# Shaping a minibinder for the BRCT domain of a human phosphatase

Our target is the BRCT domain of human RNA polymerase II subunit A C-terminal domain phosphatase.

Target sequence: LKSKVLADVAIIFSGLHPTNFPIEKTREHYHATALGAKILTRLVLSPDAPDRATHLIAARAGTEKVLQAQECGHLHVVNPDWLWSCLERWDKVEEQLFPL

Starting minibinder: SRFERRVAELVALASRYRGRRLTPFQVDEVRRMARRVWGGRSDAEWRRIHRALVRFIDEARRDPDHEAVGKRVSRETGVPIGRLAMLFYLVIP

Folding the sequences together gives this model.
């Protein structure tokens, strides 16, 4: 079951999975890709890079990725309920409703 | 508990469609997603969701346009398509 509601979204995860757990086996990866998102393994902050992140989904504040993303200013930093709400609604929902 | 019975029902459904038992890791994944779908819903609503999921799976096996199938099943049963998607993942590997 697939959609394109997140087709312009490039996601990186922080703190959601054990270290070295294969990301492609997670439910987060499955559902995000089913909604059309790209999943990144490296945080690319340059706004001009073709593989830049647009969203950081983080379990908690204070990680290095979260701090870097917050300094960046052009990356959405959201808690994981953002993803689940997009899935439940079958639509992209407002990021500011899902702060860390 | 009622929640664990519903998890067991989903595990049984998944095992039936897969033709084999779920691993303990897979059962844990079923439990996590069932918690989001369960969300305080009544037994009657759960039965409606379960029937819609079975219908969605059966129709999706015959029709490769799964989004169209999901939208149709959702409209006809009243179950949001996202909940079908959440549960579909648990049943189909």
């Amino acid at each position: 079951l697939k959609s394109k509601v997140l087709a312009d979204v490039a996601i990186i995860f922080s703190g959601l999975h054990p270290t070295n757990f294969p990301i492609e086996k997670t439910r987060e990866h499955y559902h995000a890709t089913a909604l059309g998102a790209k999943i990144l393994t490296r945080l690319v902050l340059s706004p001009d890079a073709p593989d830049r992140a647009t969203h950081l989904i983080a379990a908690r504040a204070g990680t290095e990725k979260v701090l870097q993303a917050q300094e960046c200013g052009h990356l959405h930093v959201v808690n994981p309920d953002w993803l689940w709400s997009c899935l439940e609604r079958w639509d992209k929902v407002e990021e500011q409703l899902f702060p860390l | 508990s009622r929640f664990e019975r519903r998890v067991a029902e989903l595990v049984a459904l998944a095992s039936r469609y897969r033709g084999r038992r779920l691993t303990p890791f897979q059962v844990d994944e079923v439990r996590r997603m069932a918690r989001r779908v369960w969300g305080g819903r009544s037994d009657a609503e759960w039965r409606r969701i379960h029937r819609a999921l079975v219908r969605f799976i059966d129709e999706a096996r015959r029709d490769p346009d799964h989004e169209a199938v999901g939208k149709r099943v959702s409209r006809e049963t009243g179950v949001p398509i996202g909940r079908l998607a959440m549960l579909f993942y648990l049943v189909i590997p």

Every structure and outcome here is computed, and nothing about binding has been measured.

## 1. E29->Q + G82->V + R83->H

We begin with E29->Q + G82->V + R83->H, which is expected to reduce affinity relative to the starting design. In the binder's helix 5, R83 originally forms a salt bridge with target E88, while G82 grazes target L87, E88 and W90. Mostly neutral histidine may forfeit that charge pairing, but the mutant cannot be placed reliably. The starting design remains the current lead.

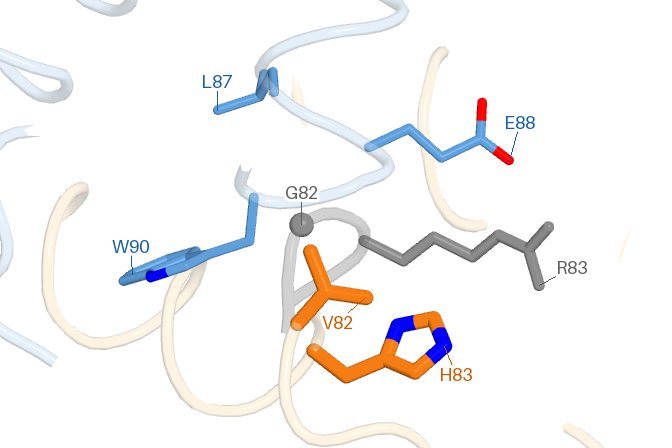
G82->V + R83->H beside target L87, E88 and W90, with old side chains gray, new ones orange and target residues blue. Throughout, dashed lines are the polar contacts of just the one model drawn; the description keeps to bonds found in a majority of the models.

## 2. H66->W + I81->Y + G82->S

With H66->W + I81->Y + G82->S, predicted affinity is essentially unchanged. In the current lead, I81 of helix 5 rests against target L1 and W90, while binder H66 and G82 make only glancing contact. All three residues grow, but the mutant's position is too uncertain to tell us how they fit. We leave these substitutions behind.

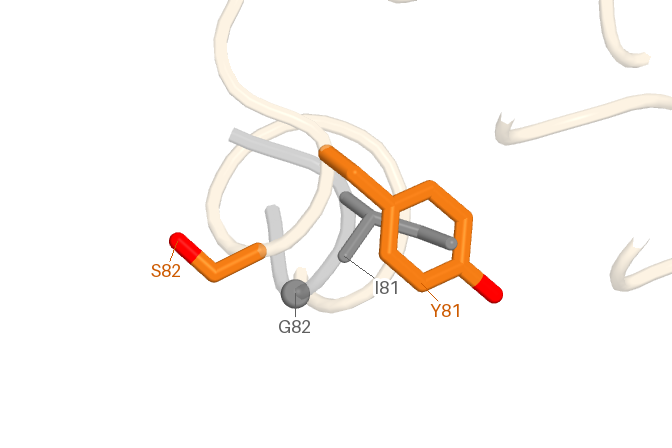
G82->S + I81->Y, with the old binder laid onto the new pose.

## 3. F25->E + R32->D + M86->K

F25->E + R32->D + M86->K gives a predicted loss. Beforehand, F25 and R32 in the binder's helix 2 lie against target F21 and R27, respectively, and binder M86 meets target L87 and E88. Putting charges in place of two hydrophobic side chains could spoil that packing, though we have no dependable pose to check.

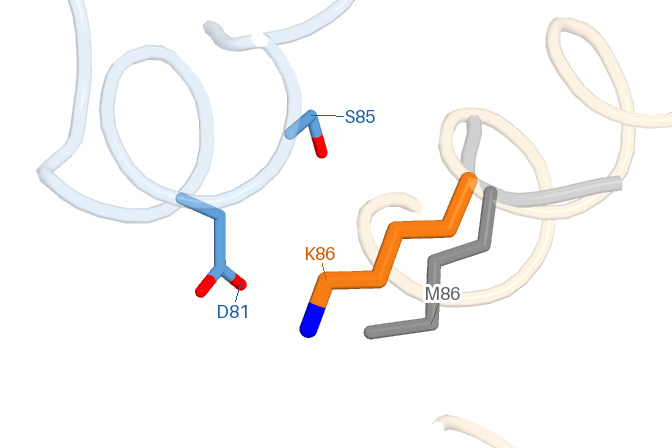
M86->K with target D81 and S85, the old binder overlaid on the new pose.

## 4. E67->Y + G82->F + R83->N

The mutant E67->Y + G82->F + R83->N is probably inferior by the score, so we keep the starting design. Aromatic rings arrive at positions in binder helices 4 and 5 that only skim the target. Asparagine also cannot reproduce the salt bridge from binder R83 to target E88, a possible cost, although the new binding geometry is unresolved.

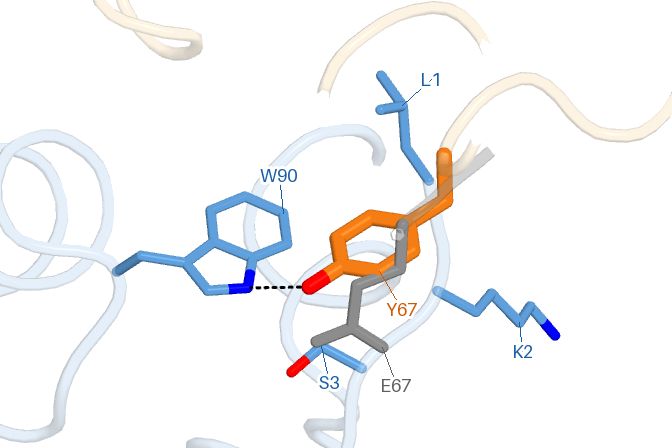
E67->Y with target L1, K2, S3 and W90.

## 5. R32->Y + G39->R + I81->L

With R32->Y + G39->R + I81->L, the modelled interface improves, and this mutant becomes the current lead. Binder Y32 still lies against target R27, and now also packs against and hydrogen bonds to target W84. Tyrosine plausibly suits this spot because it offers a ring and a hydroxyl without putting a positive charge beside arginine.

Binder L81 keeps target W90 but lets go of target L1, and R39, in a binder loop, finds no lasting partner. Elsewhere, binder E29 gains a salt bridge to target R27 and binder M33 reaches target H31, while binder Y89 loses target R27. The substitutions arrive together, so we cannot credit any one alone.

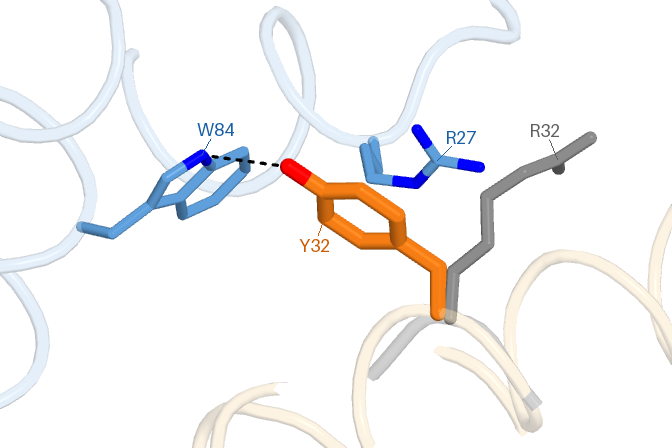
R32->Y with target R27 and W84.

## 6. R36->Y + L81->W + M86->H

R36->Y + L81->W + M86->H is expected to be a far weaker binder. In helix 2 of the current lead, R36 forms salt bridges with target D81 and E88 and leans on target W84. Tyrosine lacks the charge for those bridges. The new rings at binder positions 81 and 86 may also fit poorly against target W90 and L87, but no trustworthy pose emerges.

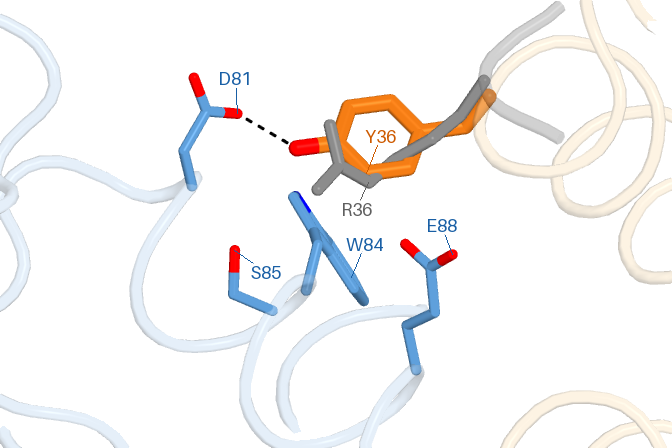
R36->Y among target D81, W84, S85 and E88.

## 7. F88->I + Y89->S

For F88->I + Y89->S, we get a predicted loss. Both substitutions remove rings from binder helix 5, where F88 contacts target L1 and Y89 covers target Y30 and H31. The mutant's placement is uncertain, but the smaller side chains presumably leave some of that surface uncovered.

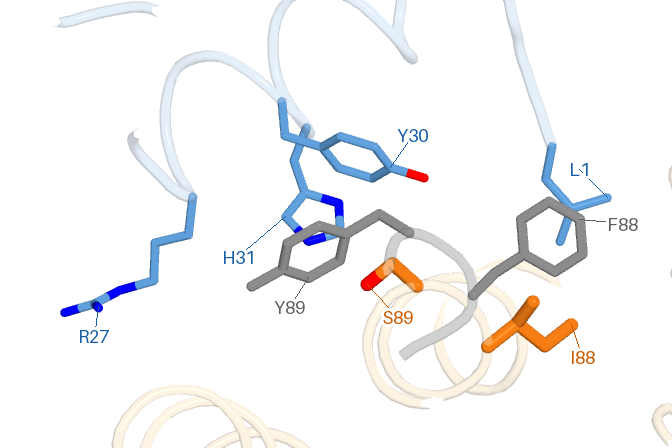
F88->I + Y89->S with target L1, R27, Y30 and H31.

## 8. F25->E + L81->A + Y89->A

F25->E + L81->A + Y89->A is expected to reduce affinity sharply. The outgoing residues touch three patches of the target: F21, W90, and the Y30 and H31 pair. Alanine has little reach and glutamate prefers water, so lost packing is a reasonable inference, even without a credible model of the complex.

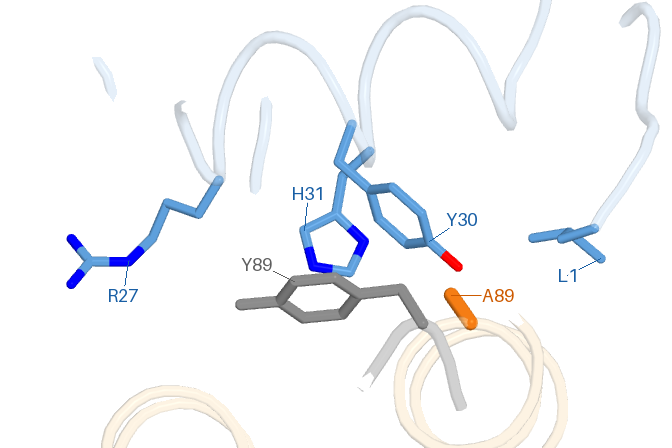
Y89->A with target L1, R27, Y30 and H31.

## 9. Y32->M + R36->I + M86->L

With Y32->M + R36->I + M86->L, the modelled interface deteriorates. Binder M32 keeps target R27 but loses both the packing and the hydrogen bond with target W84. Binder I36 still touches that tryptophan, without arginine's salt bridges. Binder L86 trades its contacts with target L87 and E88 for a backbone hydrogen bond to target H31. A new salt bridge joins binder R41 to target E88, but apparently does not make up the difference.

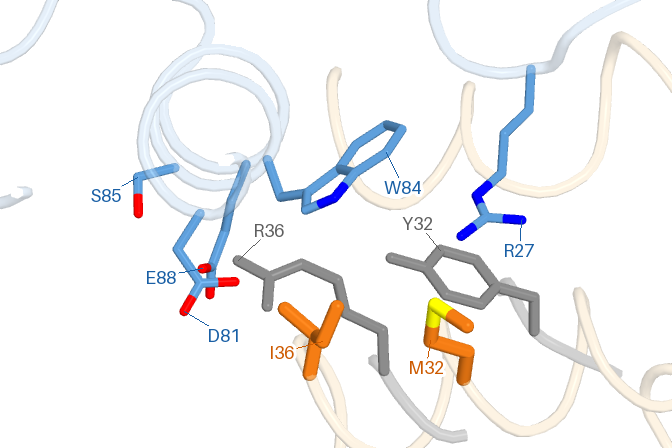
Y32->M + R36->I with target R27, D81, W84, S85 and E88.

## 10. Y32->R + L81->A + M86->S

Y32->R + L81->A + M86->S brings a large predicted loss. Binder position 32 again carries a positive charge near target R27, and helix 5 has shorter side chains with which to reach target W90, L87 and E88. Both helices may lose their grip, though the prediction settles on no clear arrangement.

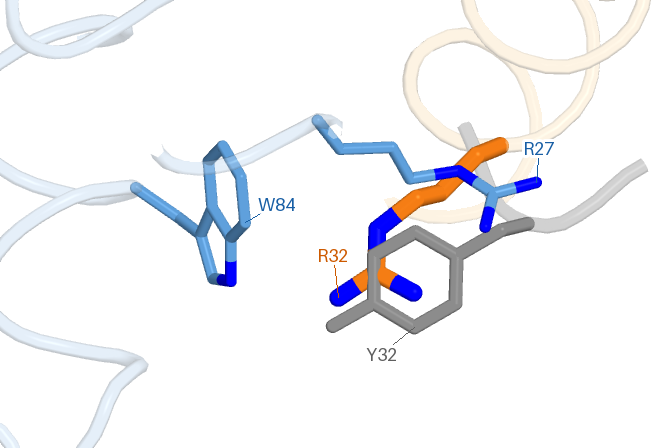
Y32->R with target R27 and W84.

## 11. E29->Q + Y32->E + R36->I

E29->Q + Y32->E + R36->I, all in binder helix 2, is inferior by the score. Binder Q29 replaces the salt bridge to target R27 with a hydrogen bond to its backbone. You might expect binder E32 to pair with that arginine, yet it merely rests against it and loses target W84. Binder I36 again gives up the bridges to target D81 and E88. Binder R39 and R41 pick up those acids, which suggests that pairing them from elsewhere is not enough.

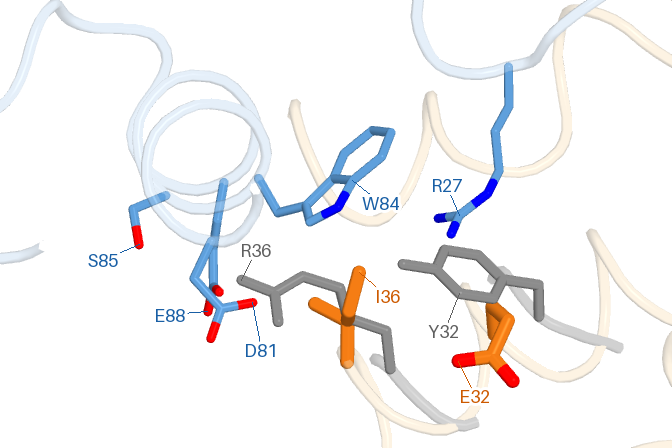
Y32->E + R36->I with target R27, D81, W84, S85 and E88.

## 12. Q26->E + R47->E + I92->L

Q26->E + R47->E + I92->L is expected to enhance affinity over mutant 5, and we carry all three substitutions forward. They sit in the binder's helix 2, helix 3 and a loop, respectively. Binder I92 brushes target Y30 beforehand, but none of the new residues holds a consistent contact. Although binder Y89 regains target R27, the contacts offer little explanation.

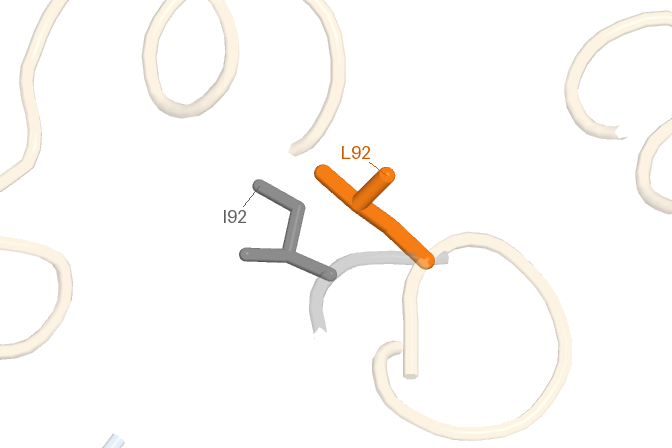
A close view of I92->L in the binder.

## 13. G40->S + V91->F

G40->S + V91->F yields a predicted gain and becomes the current lead. Neither binder S40, in a loop, nor binder F91, in helix 5, engages the target persistently. However, binder R39 now forms a salt bridge with target E88, and binder R83 adds packing there, while binder Y89 slips off target R27. Perhaps replacing glycine steadies the loop, but this mutant does not isolate that effect.

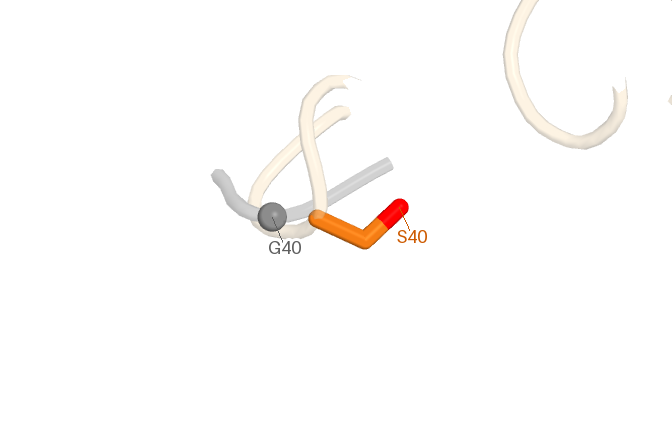
A close view of G40->S in the binder.

## 14. F25->E + Y32->R + Y89->F

F25->E + Y32->R + Y89->F is expected to be a much weaker binder, so we discard it. In the current lead, F25 only grazes target K25. Binder Y32 gives up the ring and hydroxyl suited to target W84, while binder Y89, facing target Y30 and H31, sheds just its hydroxyl. Without a reliable pose, we cannot apportion the loss.

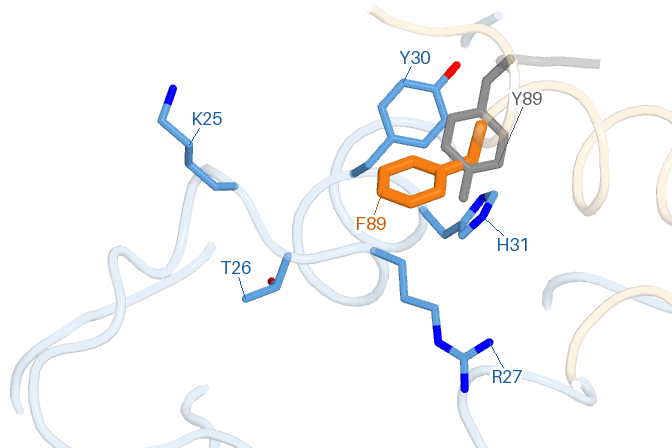
Y89->F with target K25, T26, R27, Y30 and H31.

## What this target wants from a binder

Our best design is mutant 13, which includes the substitutions of mutants 5 and 12. It is far superior to the start by the score, and its interface is predicted with moderate confidence.

Final sequence: SRFERRVAELVALASRYRGRRLTPFEVDEVRYMARRVWRSRSDAEWERIHRALVRFIDEARRDPDHEAVGKRVSRETGVPLGRLAMLFYLFLP

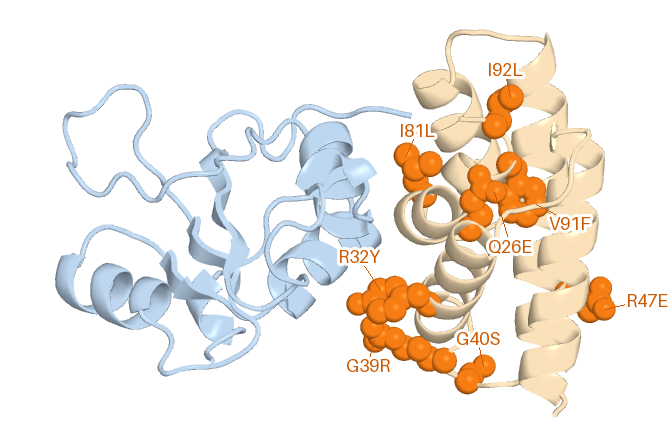
The whole final complex, with the target pale blue, the binder pale orange and side chains that differ from the start as orange spheres.

On binder helix 2, the predictions favor tyrosine at 32 and methionine at 33 against target R27 and W84. Complementary charges surround them: binder E29 pairs with target R27, binder R36 with target D81, and binder R39 and R83 with target E88.

On binder helix 5, they favor hydrophobic packing: L81 and A85 against target W90, M86 against target L87 and E88, and an aromatic Y89 against target Y30 and H31.

They disfavor combinations that remove the binder's tyrosines at 32 or 89, neutralize its arginine at 36 and probably at 83, shrink position 81 to alanine, or make position 86 polar. Because every mutant combines substitutions, each preference remains an inference. Finally, look beyond the contact surface, since some predicted gains come from residues that make no steady contact with the target.